# Mutating a minibinder against the bacterial ribonuclease VapC

Target, ribonuclease VapC: MLVDTDVLIWYMRGNRNAFNAIEKKNNFHISVITYIELVQGMRNKMELNALRKSLRNWNVSIIYITEEISAKAMFYVEQHYLSQSIELADVFIGATAVAYGLPLLTGNEKHYKPLKDVRVTRFHP

Starting minibinder: MTEEEQKRAAREALEEFLRVVKERPDDEKAPDDALSRVFSMVELLTIDSAREMLEVLKNLDFELPGKDVLEEKVRKQLKKLEEQQ

Modelled complex:
């Protein structure tokens, strides 16, 4: 399971559904894009340290941007650049899910619908 | 960051949360924001701070969304800490 940024943000807000979804997993994946987005939301080094400890405790595997992920992201942008606004983070997260054959847990299903082959597991906050 | 610095920062987040829930400011987001901050720090709490937090949450006299989830997270962390003693 690749977990999207929004699910982890809901978790940090004490959302019951996010807490249950994360706490019953033995492990999961996140994109390096998700890691960067979470760090950008941290207000001090103590919050960053707490985040790092949580990721270790969840046995999270961070998936970095490979040549294959980059190529898939370029393909997505070229296919959709005229028809709708596509966020760069979503493109790379979706490309990561497809390249690794992982379902994506997200509450932002609409953002991934135009990205071919992304398998969404819908998260409800 | 040293263990002492982590304990102090987690204690400060707890005390900020306690202050916000006691004062109950007119800003309806202040309790939610304070909850989110302490929620992120639960894994840095000491045994004593975790026990104190559970006592305060048990005795809240108003509804705070996410209270039950925070309480559950603190109980899980406290159990881990007690098993490491």
């Amino acid at each position: 399971m690749l977990v999207d940024t929004d699910v982890l943000i809901w978790y940090m807000r004490g959302n019951r559904n996010a807490f249950n979804a994360i706490e019953k997993k033995n492990n999961f994946h996140i994109s390096v894009i998700t890691y960067i987005e979470l760090v950008q939301g941290m207000r001090n080094k103590m919050e960053l340290n707490a985040l790092r400890k949580s990721l270790r405790n969840w046995n999270v595997s961070i998936i970095y941007i490979t040549e294959e992920i980059s190529a898939k992201a370029m393909f997505y942008v070229e296919q959709h650049y005229l028809s709708q606004s596509i966020e760069l983070a979503d493109v790379f997260i979706g490309a990561t899910a497809v390249a690794y054959g992982l379902p994506l847990l997200t509450g932002n299903e609409k953002h991934y619908k135009p990205l071919k082959d992304v398998r969404v597991t819908r998260f409800h906050p | 960051m040293t263990e002492e610095e982590q304990k102090r920062a987690a204690r400060e987040a707890l005390e900020e949360f306690l202050r916000v829930v006691k004062e109950r400011p007119d800003d309806e987001k202040a309790p939610d924001d304070a909850l989110s901050r302490v929620f992120s720090m639960v894994e840095l709490l000491t045994i004593d701070s975790a026990r104190e937090m559970l006592e305060v949450l048990k005795n809240l006299d108003f509804e705070l969304p996410g209270k039950d989830v925070l309480e559950e997270k603190v109980r899980k962390q406290l159990k881990k800490l007690e098993e490491q003693q």

All the structures and binding outcomes described here were predicted by computation, and none was measured.

## M1P, Q6K and E43P

The first variant combined M1P, Q6K and E43P, and the modelled interaction got stronger. In the binder's second helix, Glu43 had hydrogen-bonded to the target's Lys53 and Ser54. Proline gave up those bonds but still rested against Lys53, while neighboring Leu44 picked up the target's Met46. At the binder's N-terminus, Pro1 lacked the contact that Met1 had made with Met46, and position 6 had no lasting partner before or after.

The glutamate's hydrogen bonds were evidently dispensable, although no single mutation could take the credit. All three were carried forward.

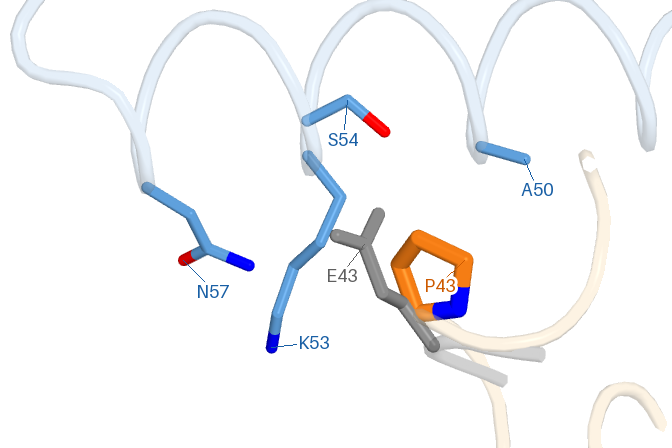
E43P beside the target's Ala50, Lys53, Ser54 and Asn57, with the old side chain in gray, the new one in orange and target residues in blue. Here and below, any dashes link polar atoms that lie close in one sampled model; the text counts only contacts that most of the models share.

## S40L

S40L, in helix 2, was computed to be highly favorable. The small, polar serine had only grazed the target's Ala50, whereas leucine nestled among Met42, Glu47, Ala50 and Leu51. The likely explanation is that it filled a largely hydrophobic hollow and shielded it from water. Further along the helix, the binder's Asp32 and Leu35 came to rest on the target's Arg13, and Ser36 on Met12. This variant became the best design so far.

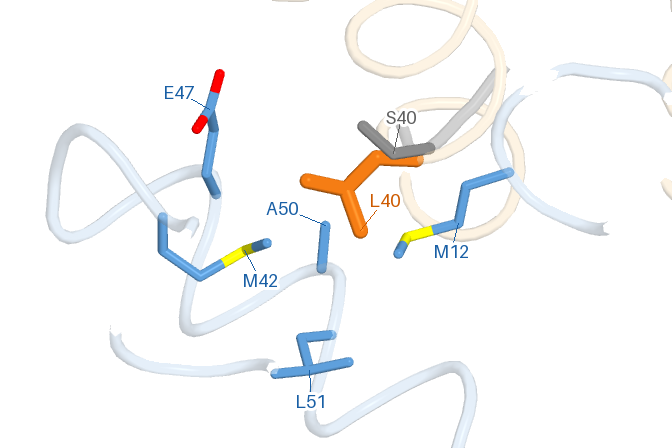
S40L with the target's Met12, Met42, Glu47, Ala50 and Leu51.

## D32G

The next mutation, D32G, was expected to help. Asp32 in helix 2 had lain against the target's Arg13, which glycine scarcely reached. The binder's Ser36 now met Arg13 in place of Leu35, and Pro1 gained a contact with the target's Asn49. Removing an acid beside an arginine is not an obvious improvement, but losing the side chain may have let the helix settle differently. Gly32 was kept.

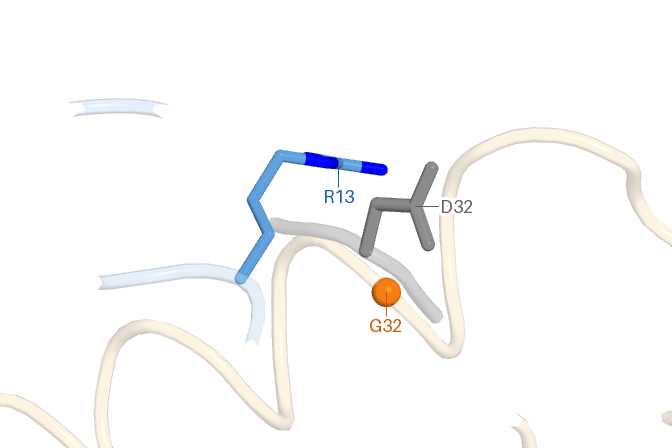
D32G next to the target's Arg13.

## F17L

With F17L, the modelled interaction was essentially unchanged. Position 17 lies in helix 1, and neither phenylalanine nor leucine made lasting contact with the target. Exchanging one hydrophobic residue for another away from the interface seemed to matter little, and the mutation was not adopted here.

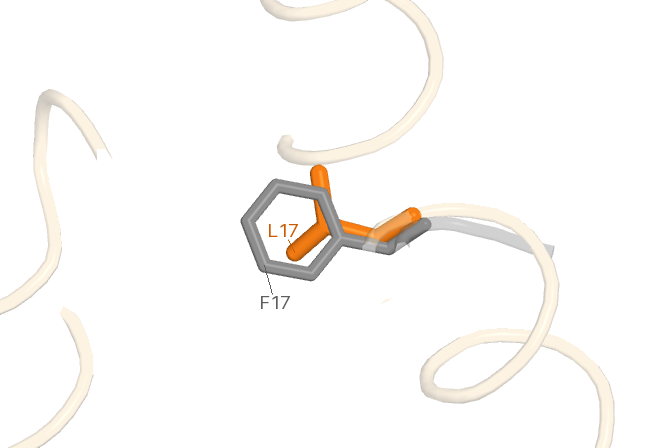
F17L, with no target residue near enough to be drawn.

## E5R

E5R was predicted to be neutral. Glutamate and arginine at this helix 1 position both only brushed the target's Met46, a nonpolar residue with little to offer either charge. The binder's Lys6 gained a contact with Met46 and Leu35 one with Arg13, without evident benefit. The best design so far stayed as it was.

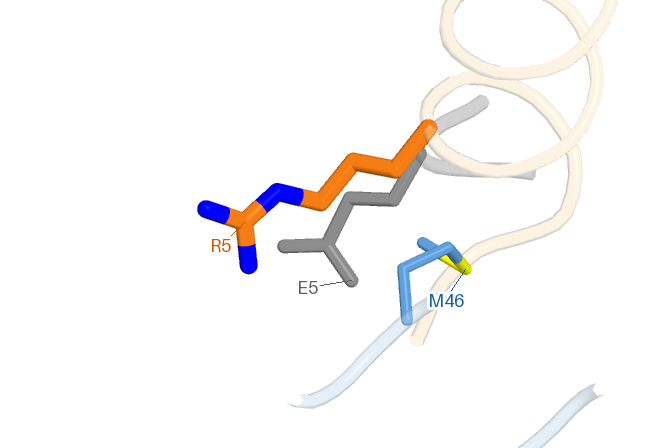
E5R near the target's Met46.

## L14R, F17L and K29D

Together, L14R, F17L and K29D were predicted to be severely damaging. Positions 14 and 17 in helix 1 had no stable target contacts in either form, and the loop residue at 29 lost only a glancing touch on the target's Arg13. Elsewhere, the binder's Glu16 gained a salt bridge to Arg43, but Arg37 stopped packing against the target's Glu47 and Leu44 left Lys53.

These shifts hardly explain so large a loss. One possibility is that Leu14 supported the binder's own fold, which a charged arginine would disturb. The variant was discarded.

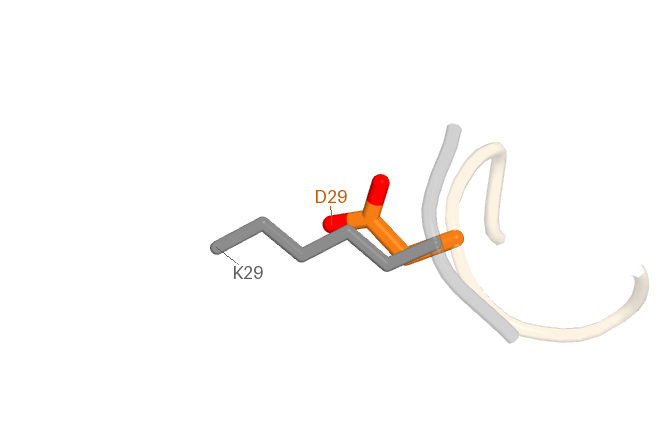
K29D, with no target residue close enough to appear.

## P1M

Restoring the original methionine with P1M was computed to be unfavorable. Pro1 had lain against the target's Met46 and Asn49, while methionine kept only Met46, and the binder's Leu44 also lost Lys53. A compact, rigid ring may seat the end of the chain better than a long, flexible side chain. Proline stayed.

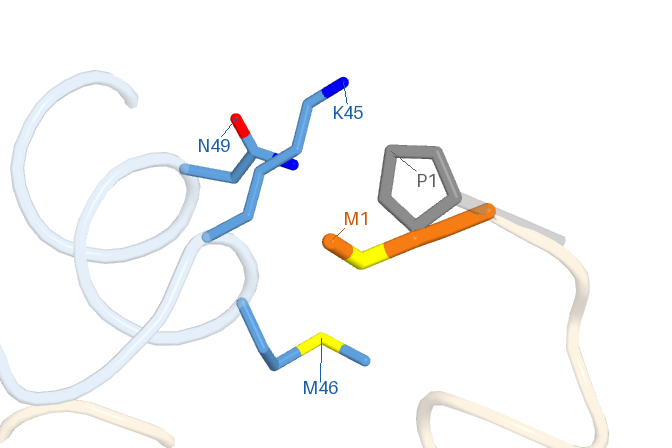
P1M with the target's Lys45, Met46 and Asn49.

## P1L, L40V and V69A

The modelled interaction became much weaker with P1L, L40V and V69A. Leu1 lost the target's Met46 and hardly reached Asn49. The shorter Val40 touched Met12, Met42 and Glu47 but no longer Ala50 or Leu51. In helix 4, Ala69 kept the target's Gly14 and Phe19 but lost Arg16.

Packing thus thinned at separate sites, which plausibly added up, though the share of each mutation is unknown. None was kept.

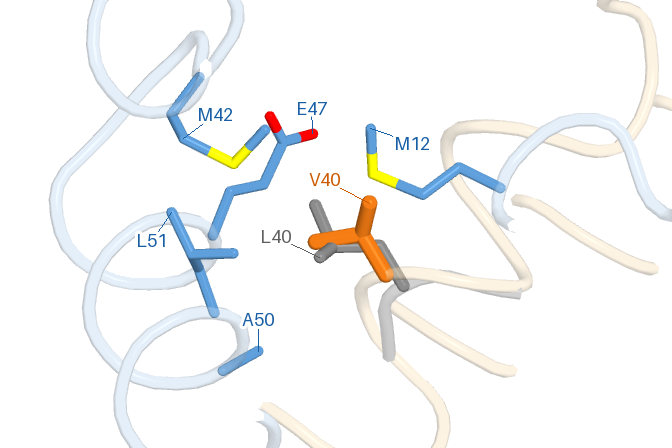
L40V among the target's Met12, Met42, Glu47, Ala50 and Leu51.

## P1A, L40F and L44I

The combination of P1A, L40F and L44I was expected to hurt. Ala1 held the target's Met46 but not Asn49, and Ile44 kept the same partners as leucine: Met46, Ala50 and Lys53. Phe40 met Met12, Met42 and Glu47 while losing Ala50 and Leu51. Its broad, flat ring may have fitted the hollow poorly, but the loss of Pro1 could also account for the result. The variant was set aside.

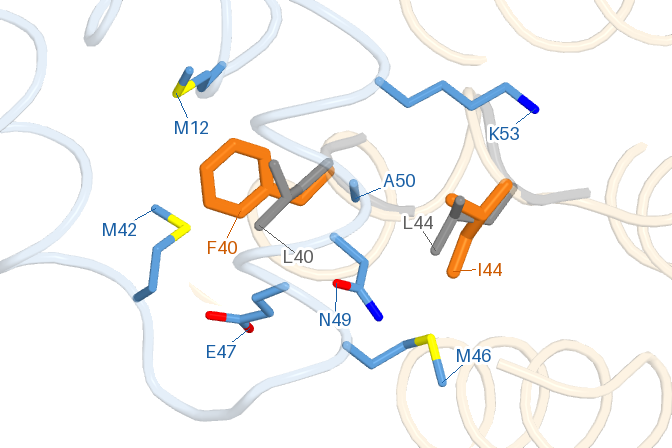
L40F and L44I with the target's Met12, Met42, Met46, Glu47, Ala50 and Lys53.

## D33Y

D33Y was predicted to be tolerated, with no clear gain or loss. Asp33 in helix 2 had formed a salt bridge with the target's Arg13, and tyrosine found no lasting partner. Surface salt bridges compete with water and often contribute little, which may be why this one was expendable. The design retained Asp33.

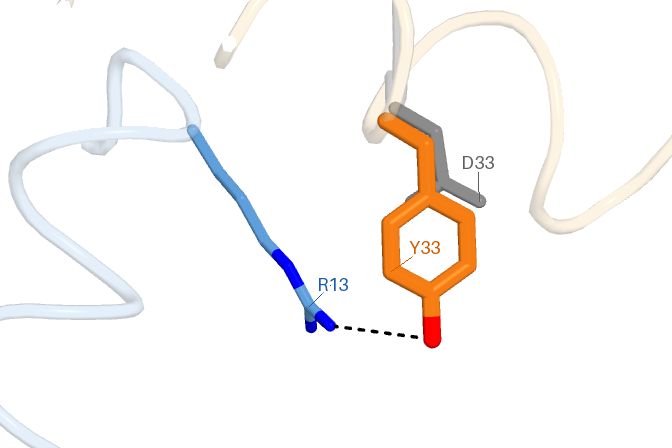
D33Y beside the target's Arg13.

## P43F

The modelled interaction weakened with P43F. Proline had touched only the target's Lys53, whereas phenylalanine also reached Ser54, Asn57 and Trp58. However, the binder's Leu40 lost Ala50, and Leu35 replaced Ser36 against Arg13. The bulky ring may have nudged helix 2 out of its preferred seat, so that wider contact at one position cost fit at others. Pro43 remained.

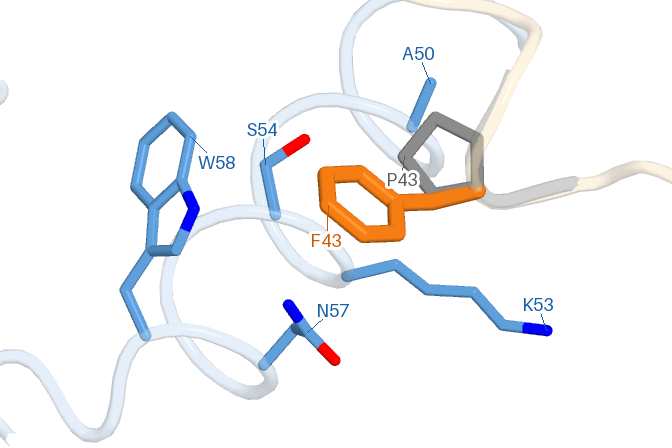
P43F with the target's Ala50, Lys53, Ser54, Asn57 and Trp58.

## F17L, K29D and F62I

A variant carrying F17L, K29D and F62I was predicted to be advantageous. Neither position 17 nor loop position 62 held a contact with the target, and Asp29 only skimmed Arg13, as lysine had. The binder's Leu35 regained Arg13, while Pro1 lost Asn49.

The contacts do not explain the gain. Replacing a positive charge near Arg13 could have helped, as could changes in the binder's internal packing. Since F17L and K29D had also accompanied L14R, that mutation became the main suspect for the earlier large loss. This variant was now the best design so far.

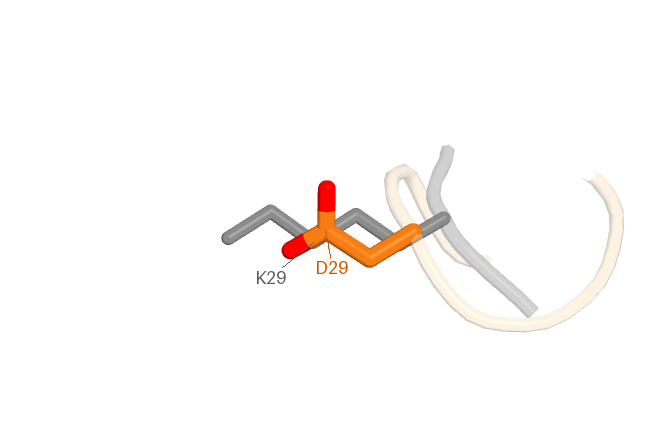
K29D, shown without target residues because none lies close enough.

## G32A, K76L and K80Q

G32A, K76L and K80Q together left the modelled interaction about where it was. Like glycine, Ala32 only grazed the target's Arg13. In helix 4, Leu76 traded the lysine's salt bridge with the target's Glu23 for a faint touch on Phe19, and Gln80 lost a marginal contact with Asn57. Unless opposing effects cancelled, the Glu23 bridge contributed little. These mutations were not carried forward.

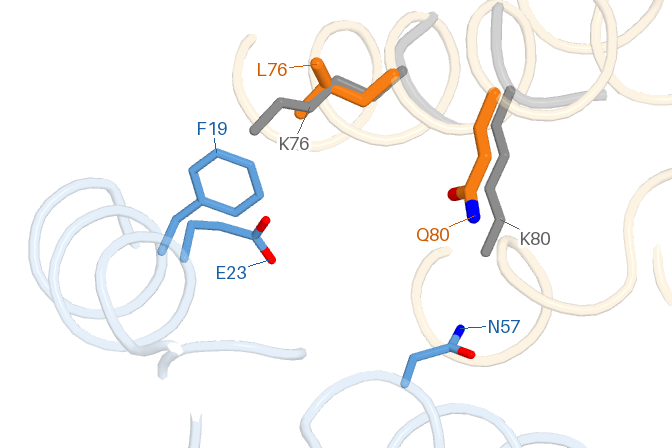
K76L and K80Q with the target's Phe19, Glu23 and Asn57.

## L40I, D68E and E72P

The set L40I, D68E and E72P was computed to be strongly unfavorable. Ile40 kept the target's Ala50 and Leu51 and exchanged Met42 and Glu47 for Met12. Position 68 remained barely within reach of Arg16. Glu72 had formed a salt bridge with Arg16 and lain against Phe19, and proline did neither.

Proline also lacks the backbone hydrogen that a helix uses for hydrogen bonding, so it may have distorted helix 4. The variant was dropped.

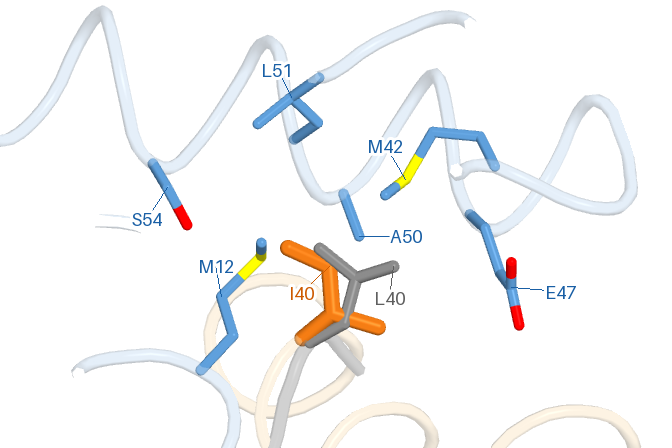
L40I with the target's Met12, Met42, Glu47, Ala50, Leu51 and Ser54.

## R37D

Reversing a charge in helix 2 with R37D was expected to hurt. Arg37 had sat near the target's like-charged Arg43, but it also packed against that residue, hydrogen-bonded to the backbone of Gly41 and formed a salt bridge with Glu47. Aspartate paired with Arg43 instead, at the price of the packing, the hydrogen bond and a new repulsion from Glu47. The arginine's reach and varied contacts apparently outweighed its one awkward neighbor, and it was retained.

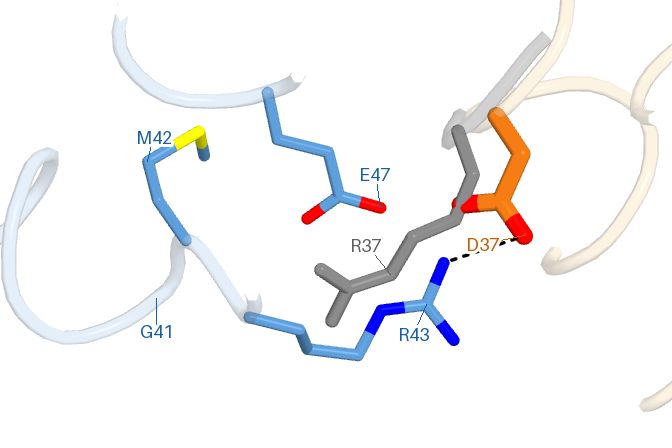
R37D with the target's Gly41, Met42, Arg43 and Glu47.

## L40I

On its own, L40I was predicted to make no real difference. Isoleucine again reached the target's Met12 instead of Met42 and Glu47. Unlike valine and phenylalanine, it preserved the contacts with Ala50 and Leu51, suggesting that this side of the hollow mattered most. The result also pointed to the helix 4 mutations, most plausibly E72P, as the source of the loss when all three were combined. Leu40 stayed.

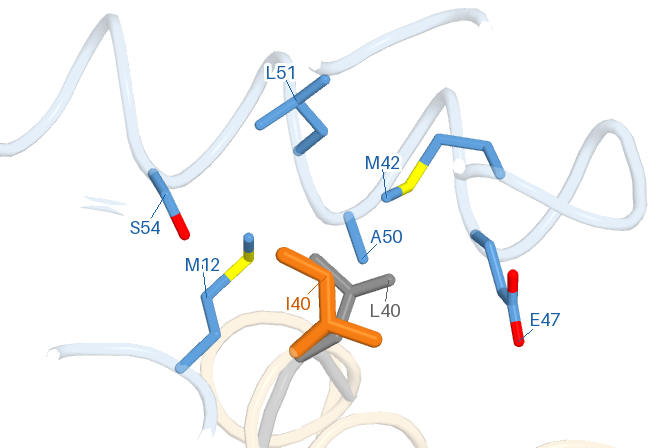
L40I amid the target's Met12, Met42, Glu47, Ala50, Leu51 and Ser54.

## D29E

D29E was computed to be neither favorable nor unfavorable. The longer glutamate reached from its loop to form a salt bridge with the target's Arg13, which aspartate had only skimmed, and the binder's Pro1 regained Asn49. As at position 33, pairing with Arg13 seemed to be worth little. The mutation was not adopted.

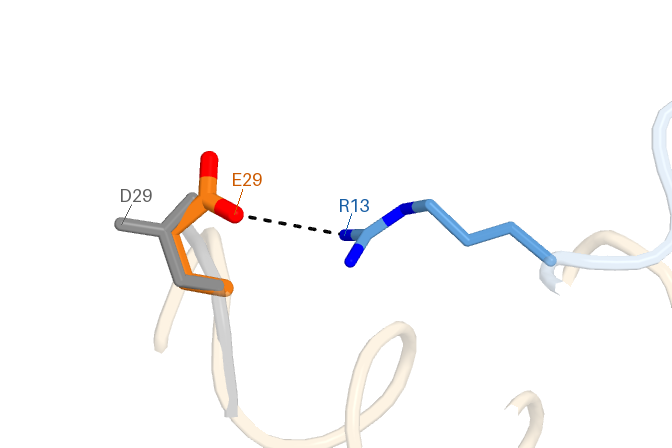
D29E next to the target's Arg13.

## The resulting design and what VapC asks of a binder

The best design overall carried M1P, Q6K, F17L, K29D, D32G, S40L, E43P and F62I. Its interface was modelled with confidence, and it was predicted to bind far better than the starting design.

Final sequence: PTEEEKKRAAREALEELLRVVKERPDDEDAPGDALSRVFLMVPLLTIDSAREMLEVLKNLDIELPGKDVLEEKVRKQLKKLEEQQ

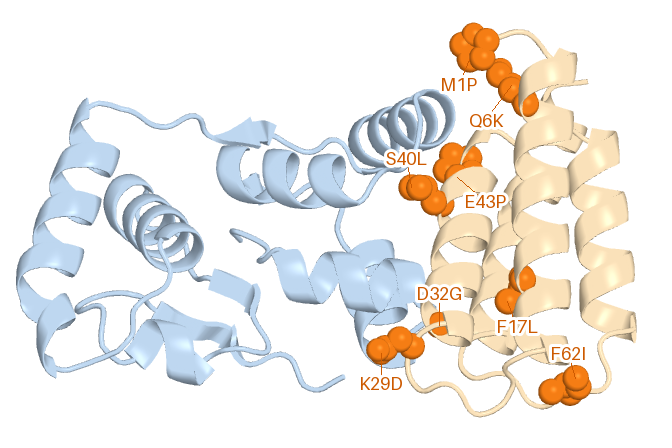
The final complex, with the target in pale blue, the binder in pale orange and side chains that differ from the start as orange spheres.

The predictions favored an interface built on hydrophobic packing from helix 2. The clearest gain came at binder position 40, where leucine, or equally isoleucine, reached the target's Ala50 and Leu51. Around it, Met41 and Leu44 covered the target's Met46 and Ala50, and Phe39 lay against Tyr11, Met12, Gly14 and Phe19, although Phe39 and Met41 were never varied. Helix 4 added Val69, Glu72 and Lys73 around the target's Phe19, with Glu72 also pairing with Arg16.

The models also preferred arginine to aspartate at position 37, facing the target's Gly41 and Glu47, and favored compact residues at the margins: proline at 1 and 43, and glycine or perhaps alanine at 32. Salt bridges to the target's Arg13 and Glu23 appeared optional.

The predictions argued against serine at position 40 and a bulky aromatic ring at 43. With less certainty, because these came only in combinations, they also argued against valine or phenylalanine at 40, proline at 72 and arginine in place of Leu14.